Engineer: The target is a RelE/StbE family mRNA interferase toxin from a type II toxin-antitoxin system of Pseudomonadota.

Target sequence: MKLIWARPSAADRRAIRDYIAQENPAAALALDELFSEKALLLTKHPGIGRPGRIVGTRELVIQRNYILIYRVIGGVVRVLGLVHAARQWPPTP

Starting nanobody, numbered sequentially along its chain: QLQLVESGGGLVQAGGSMRLSCAASGNIEFYFMGWHRQAPGKQRELVAKIEGGRTDYADSVKGRFTISRDNTKNTVYLQMNSLKVEDTAVYYCAFAGLSGLAVYWGQGTQVTVSS

Predicted starting complex, target first:
């Protein structure tokens, strides 16, 4: 299967990396590599996530603190977003 | 990067209608889209948002404005009815990823409501 990071999900990933790197650059790098590794795992095992909170999506929990939101269509795993598990999401008004 | 192009603004008489469009360069399905406006001398305010099929509106526009989207065209609309002079503003399209950390803005389109 092919892996695509949608532009907003790539921005999420960069924002998380930059935020953590302010205090601990090594931890930021390690977590970013883990996000990449888990996303790549979905190309072999797209069903290991759970049905997502947003209808039509799936979620993979990473280190209990992050949720990778994705969908699978036509032999492609598309990562839609990456959020911290403690945040309220989808955001409400 | 993701690009947002607004269109449809202009001059309209009070009581009239207008539809704004915001075309995105990427897929908008599942994401947070909205319209904000900024009147002269005021802060930018949320007018309408659409998230996963849910819509929400500022109190000042409820019943008059409708946000919608066409995922096949990657376009969000704002239908504005019963326009008032107080609706005069620059209207901005906004797009947010699922984390809410990255927000993208259009350049804005002027709406002028004359009495």
């Amino acid at each position: 299967m092919k892996l695509i990071w949608a532009r907003p999900s790539a921005a999420d990933r960069r924002a998380i990396r930059d935020y953590i790197a302010q205090e601990n650059p090594a931890a930021a790098l390690a977590l970013d590599e883990l996000f990449s590794e888990k996303a790549l795992l979905l190309t072999k095992h797209p069903g290991i996530g759970r049905p997502g909170r947003i209808v039509g999506t799936r979620e993979l929990v990473i280190q209990r603190n992050y949720i990778l939101i994705y969908r699978v269509i036509g032999g492609v795993v598309r990562v839609l977003g990456l959020v911290h598990a403690a945040r309220q999401w989808p955001p409400t008004p | 990067q993701l690009q947002l192009v607004e269109s449809g603004g202009g001059l309209v008489q009070a009581g009239g209608s207008m539809r704004l469009s915001c075309a995105a360069s990427g897929n908008i399905e599942f994401y947070f889209m909205g319209w904000h406006r900024q009147a002269p001398g005021k802060q930018r305010e949320l007018v309408a948002k659409i998230e996963g099929g849910r819509t929400d509106y500022a109190d000042s526009v409820k019943g008059r404005f409708t946000i919608s989207r066409d995922n096949t065209k990657n376009t969000v609309y704002l239908q504005m009815n019963s326009l008032k002079v107080e609706d005069t503003a620059v209207y901005y399209c906004a797009f947010a990823g699922l984390s809410g950390l990255a927000v993208y803005w259009g350049q804005g389109t002027q709406v002028t409501v004359s009495s």

Analyst: Every structure and binding outcome here comes from computation rather than measurement.

Engineer: Is complex formation favoured or disfavoured by tyrosine in place of the binder's Phe30 and glycine in place of Ser99?

Analyst: Strongly disfavoured, in the prediction. Phe30, in CDR1, lies against target Ile54, Gly56, Thr57, Arg71 and Leu80, while Ser99, in CDR3, hydrogen-bonds to target Asp12. The candidate has no reliable pose, so the damage cannot be traced. The starting design remains the incumbent.

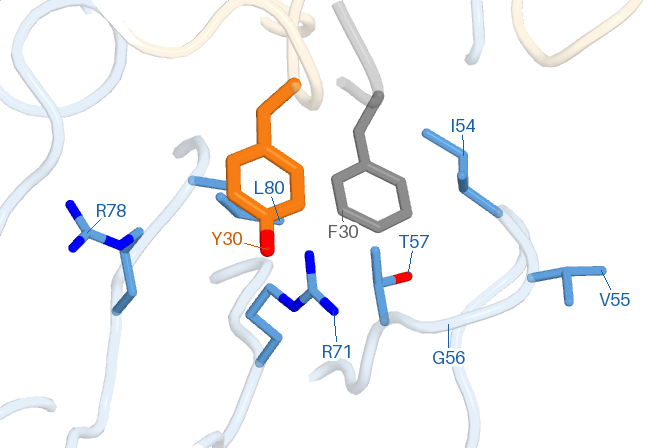
Tyrosine (orange) in place of Phe30 (gray), overlaid on the earlier pose, with target residues including Ile54, Arg71 and Leu80 in blue. Dashes in these pictures mark polar contacts in a single prediction; a bond that most other predictions lack is treated as absent in the text.

Engineer: My colleague thinks aspartate in place of Glu51, with tyrosines in place of Ser99 and Leu101, weakens binding. Is that true?

Analyst: Yes, predicted binding is far poorer, with no dependable pose. Glu51, in CDR2, only grazes the target, but in CDR3 Ser99 bonds to target Asp12 and Leu101 rests on target Ala15. Two large rings may crowd that helix.

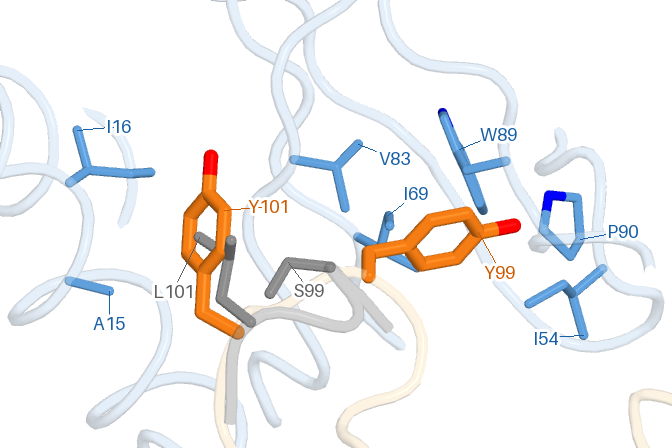
Tyrosines in place of Ser99 and Leu101, overlaid on the earlier pose near target Ala15, Ile16 and Trp89.

Engineer: For tighter binding, is it worth synthesizing valine in place of Glu51 with threonine in place of Ala102?

Analyst: Likely yes; predicted binding improves, and this becomes the incumbent. Glu51 only brushes target Pro91 and Pro93, whereas valine packs against target Ile54, plausibly a better match for that nonpolar patch. CDR3 position 102 skims target Ala11 either way.

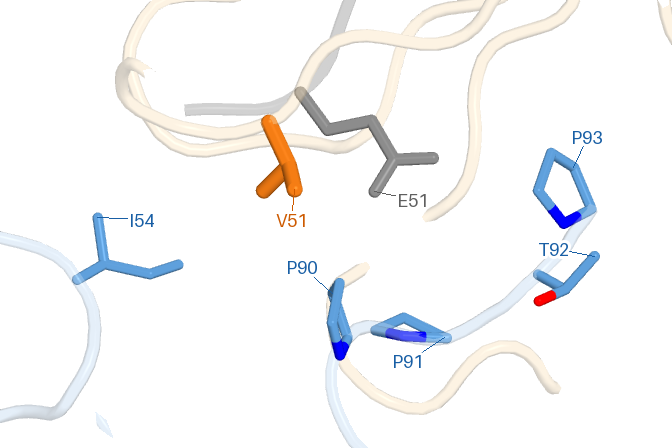
Valine in place of Glu51, with target Ile54 and Pro90 through Pro93.

Engineer: Do leucine in place of Gly97 and aspartate in place of Gly100 favour the complex?

Analyst: They heavily disfavour it in the model, leaving no trustworthy pose. These CDR3 glycines lightly touch target Pro8 and Pro91, respectively. The loop may need their small size or backbone freedom.

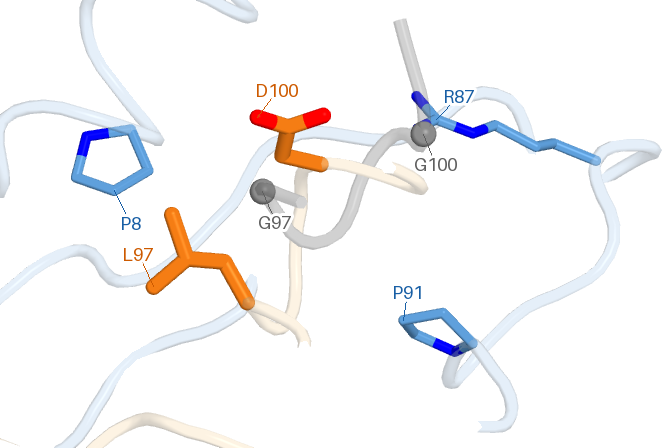
Leucine in place of Gly97 and aspartate in place of Gly100, with target Pro8, Arg87 and Pro91.

Engineer: My colleague expects poorer binding from aspartate in place of Gly26 and phenylalanines in place of Tyr31 and Leu98. Do you agree?

Analyst: No, predicted binding is stronger, and all three carry forward. In CDR1, Asp26 forms a salt bridge with target Arg7, where glycine has no lasting contact. Phe31 still meets target Pro8 and Leu80 but loses tyrosine's hydrogen bond. In CDR3, Phe98 keeps target Ile69, Leu80 and Trp89 and trades Gly81 for Ile54. The charge pair and the larger nonpolar side chain could both help.

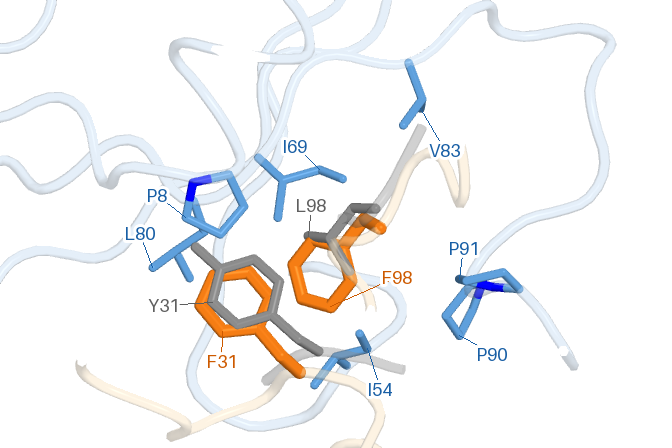
Phenylalanines in place of Tyr31 and Leu98, with target Pro8, Ile54, Ile69 and Leu80.

Engineer: Is tyrosine in place of Lys49, with valine in place of Phe98, worth making?

Analyst: No, it is expected to bind worse. In CDR2, Tyr49 exchanges a hydrogen bond to target Thr92 for packing on Pro90 and Thr92. Val98 touches target Gly81 but no longer reaches Ile54 or Leu80, so it may underfill this hydrophobic site.

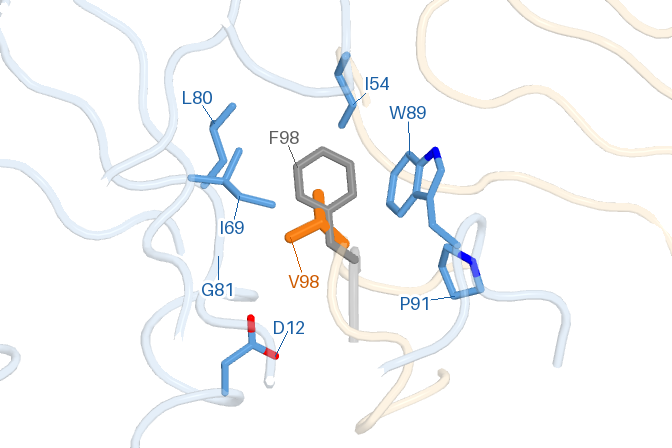
Valine in place of Phe98, with target Ile54, Ile69, Leu80 and Trp89.

Engineer: Is the complex favoured by glutamine in place of Glu29 and isoleucine in place of Arg54?

Analyst: It is computed to be disfavoured. Glu29, in CDR1, forms a salt bridge with target Arg71, which neutral glutamine hardly touches. Binder position 54, in CDR2, makes no stable contact either way, so the lost charge pair is the likelier cause.

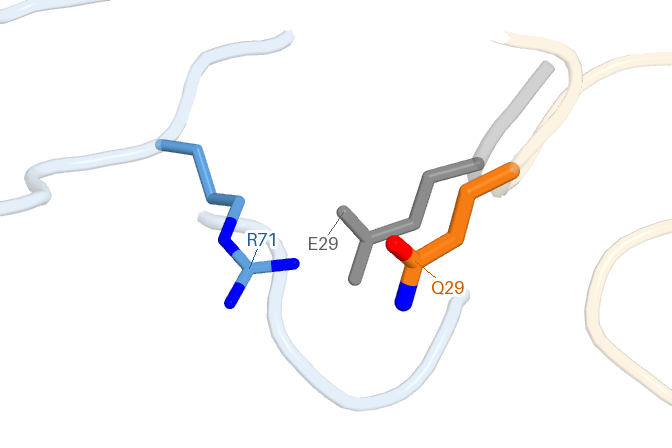
Glutamine in place of Glu29, beside target Arg71.

Engineer: Does binding suffer, as my colleague suspects, with tryptophan in place of Phe95 and aspartate in place of Ala96?

Analyst: Yes, severely, by prediction. In CDR3, Trp95 still meets target Pro8, but Asp96 loses alanine's light touch on target Pro91 and Pro93. The pose shifts and, despite new contacts elsewhere, the links to target Arg71 and Thr92 from binder Glu29 and Lys49 break. Added bulk or charge could be responsible.

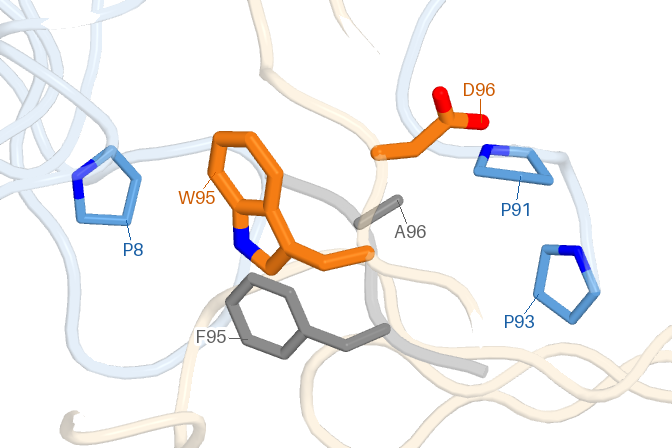
Tryptophan in place of Phe95 and aspartate in place of Ala96, with target Pro8, Pro91 and Pro93.

Engineer: Should I synthesize isoleucine in place of Phe32 with leucine in place of Phe98?

Analyst: Probably not; predicted binding is about the same, so the incumbent stays. CDR1 position 32 moves from target Pro93 to Pro91. Leu98 keeps phenylalanine's partners and adds target Gly81, suggesting that leucine is large enough. Binder Glu29 loses its salt bridge, here without an evident net cost.

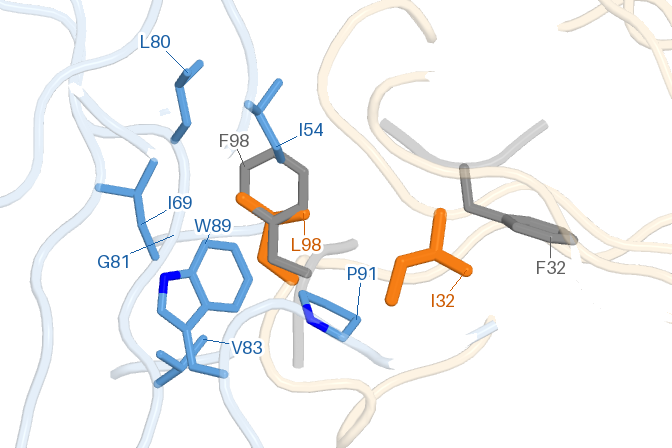
Isoleucine in place of Phe32 and leucine in place of Phe98, with target Ile54, Ile69, Leu80 and Pro91.

Engineer: Do tyrosine in place of Phe31, leucine in place of Phe95 and methionine in place of Ser99 favour the complex?

Analyst: The prediction strongly disfavours it. Tyr31 regains its bond to the backbone of target Leu80, but Leu95 scarcely reaches target Pro8. Met99 spreads over target Asp12, Ile16, Leu82, Val83 and Arg87 while giving up serine's hydrogen bond. The extra packing apparently cannot offset the losses, which include binder Asp26's bridge to target Arg7.

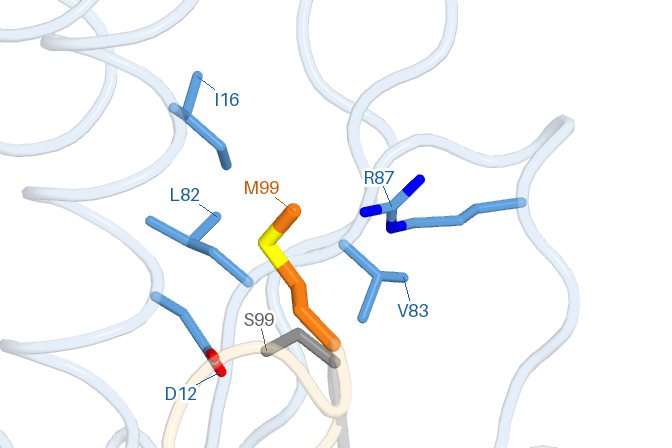
Methionine in place of Ser99, with target Asp12, Ile16, Leu82, Val83 and Arg87.

Engineer: My colleague thinks serine in place of Gly52 and tyrosine in place of Phe95 weaken binding. Your opinion?

Analyst: Modelled binding is indeed far weaker. Ser52, in CDR2, only grazes target Ile54 and Val55, and Tyr95 still rests on target Pro8. The contacts do not explain so large a drop.

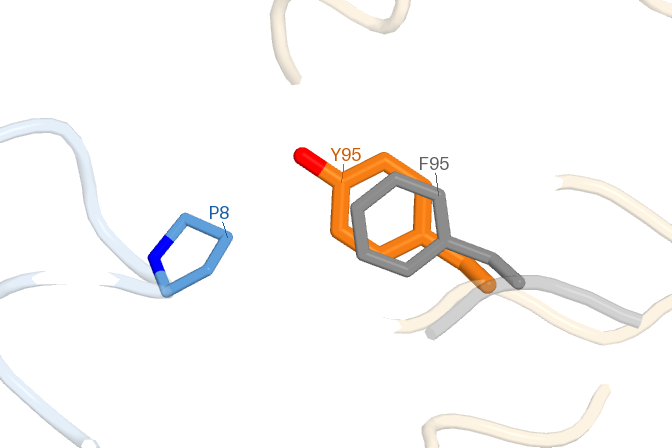
Tyrosine in place of Phe95, beside target Pro8.

Engineer: Is a candidate with leucine in place of Phe31 and methionine in place of Phe32 worth making?

Analyst: No, expected binding is much worse. Leu31 keeps target Pro8 but loses Leu80, and Met32 moves from target Pro93 to Pro90 and Pro91. Binder Phe95 also leaves target Pro8. Spanning Pro8 and Leu80 may take an aromatic ring.

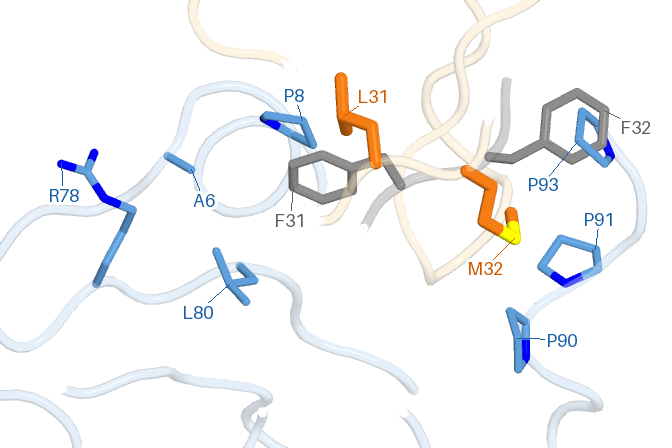
Leucine in place of Phe31 and methionine in place of Phe32, with target Pro8, Leu80, Pro90 and Pro91.

Engineer: Is complex formation favoured by glutamate in place of Asp26, tyrosine in place of Phe30 and isoleucine in place of Phe31?

Analyst: It is sharply disfavoured in the model. Glu26 preserves the salt bridge to target Arg7, but neither Tyr30 nor Ile31 holds a steady contact. Losing so much CDR1 packing probably explains the fall.

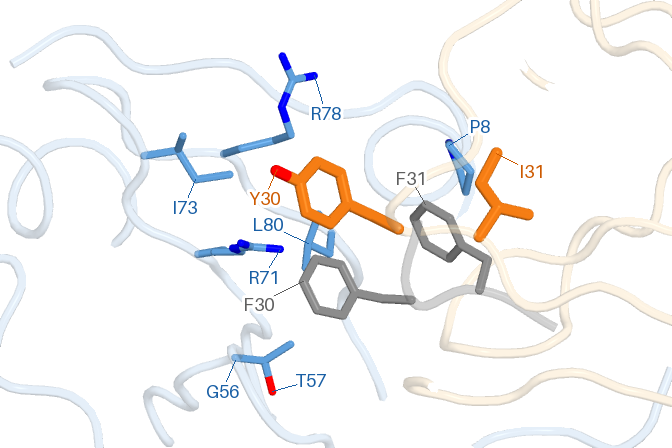
Tyrosine in place of Phe30 and isoleucine in place of Phe31, with target Pro8, Arg71 and Leu80.

Engineer: Is my colleague right that lysine in place of Arg54, with phenylalanine in place of Gly97, binds more poorly?

Analyst: Yes, far more poorly by prediction, and no credible pose emerges. Binder Arg54 has no steady partner, whereas Gly97 lies close to target Pro8 and Pro91, where a ring probably lacks room.

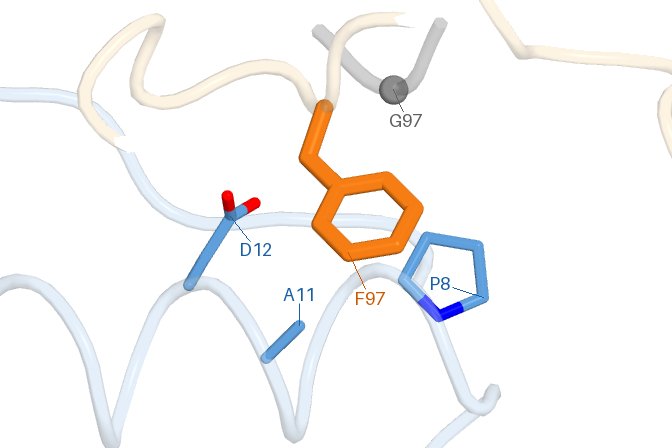
Phenylalanine in place of Gly97, with target Pro8, Ala11 and Asp12.

Engineer: Would leucine in place of Phe30 and tyrosine in place of Phe31 justify synthesis?

Analyst: Likely yes; predicted binding is tighter, making this the incumbent. Leu30 keeps only target Arg71 from phenylalanine's broad footprint, while Tyr31 adds a hydrogen bond to the backbone of target Leu80. Binder Phe32, Val51 and Ala96 gain packing on target Thr92, Ile54 and Pro93, respectively. Those gains may outweigh the smaller footprint, though neither replacement can be credited alone.

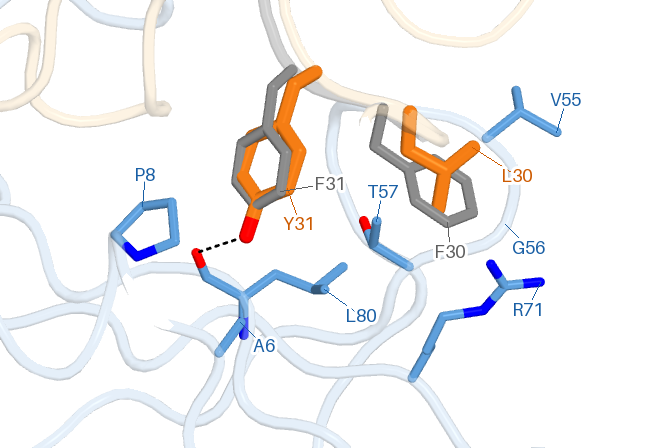
Leucine in place of Phe30 and tyrosine in place of Phe31, with target Pro8, Arg71 and Leu80.

Engineer: Do tryptophan in place of Glu29 and leucine in place of Gly97 favour the complex?

Analyst: They are predicted to disfavour it greatly. Trp29 lies against target Arg71 but cannot pair with its charge. Leu97 presses on target Pro8, Ala11 and Asp12, while binder Leu101 loses Ala11, suggesting that the added bulk unseats neighbouring contacts.

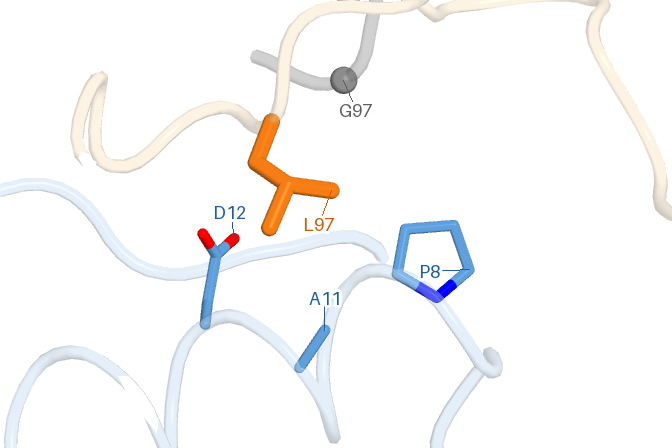
Leucine in place of Gly97, with target Pro8, Ala11 and Asp12.

Engineer: My colleague expects weaker binding with tryptophans in place of Phe32 and Gly100. Is that so?

Analyst: Yes, computed binding is far weaker. Both rings settle on target Pro91, and position 32 gives up target Thr92 and Pro93. Binder Lys49 and framework His36 lose their hydrogen bonds to those same residues, so the bulk may disturb the target's tail.

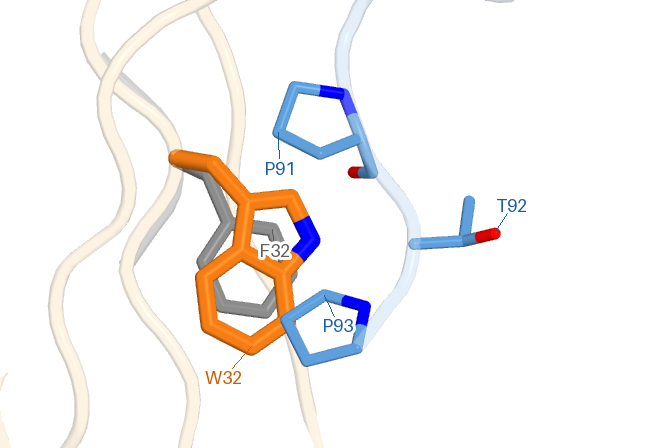
Tryptophan in place of Phe32, with target Pro91, Thr92 and Pro93.

Engineer: Which design ranks highest overall?

Analyst: The incumbent with Asp26, Leu30, Val51, Phe98 and Thr102, and with Tyr31 restored. It is predicted to bind far better than the start, with a confidently modelled interface.

Its sequence: QLQLVESGGGLVQAGGSMRLSCAASDNIELYFMGWHRQAPGKQRELVAKIVGGRTDYADSVKGRFTISRDNTKNTVYLQMNSLKVEDTAVYYCAFAGFSGLTVYWGQGTQVTVSS

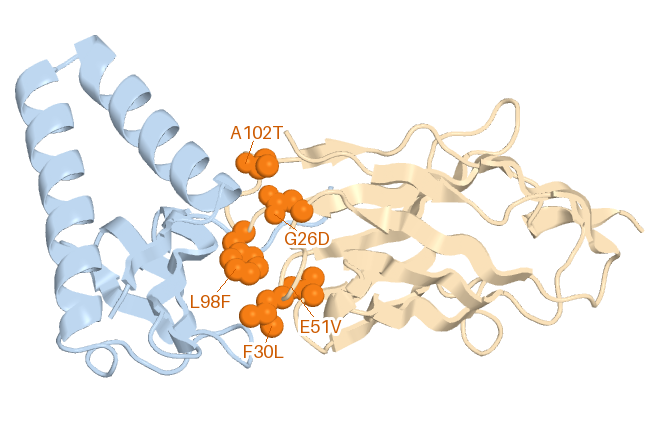
The final complex, with the target pale blue, the binder pale orange and side chains that differ from the start as orange spheres.

Engineer: What does this target want from a binder?

Analyst: The replacements come in groups, so preferences at single positions are inferences. In CDR1, the predictions favour acidic residues at 26 and 29, facing target Arg7 and Arg71, leucine or phenylalanine at 30, and tyrosine or phenylalanine at 31, spanning target Pro8 and Leu80.

In CDR3, they favour Phe95 on target Pro8, glycines at 97 and 100, Ser99 bonded to target Asp12, and phenylalanine or leucine at 98 against target Ile54, Ile69, Leu80 and Trp89. Binder Phe32 and Val51 pack along the target's proline-rich tail, while His36 and Lys49 supply hydrogen bonds.

They argue against enlarging those glycines, replacing Phe95 or Ser99, removing the charge at 29, or using tyrosine at 30 or an aliphatic side chain at 31. Extra contacts alone do not ensure better predicted binding.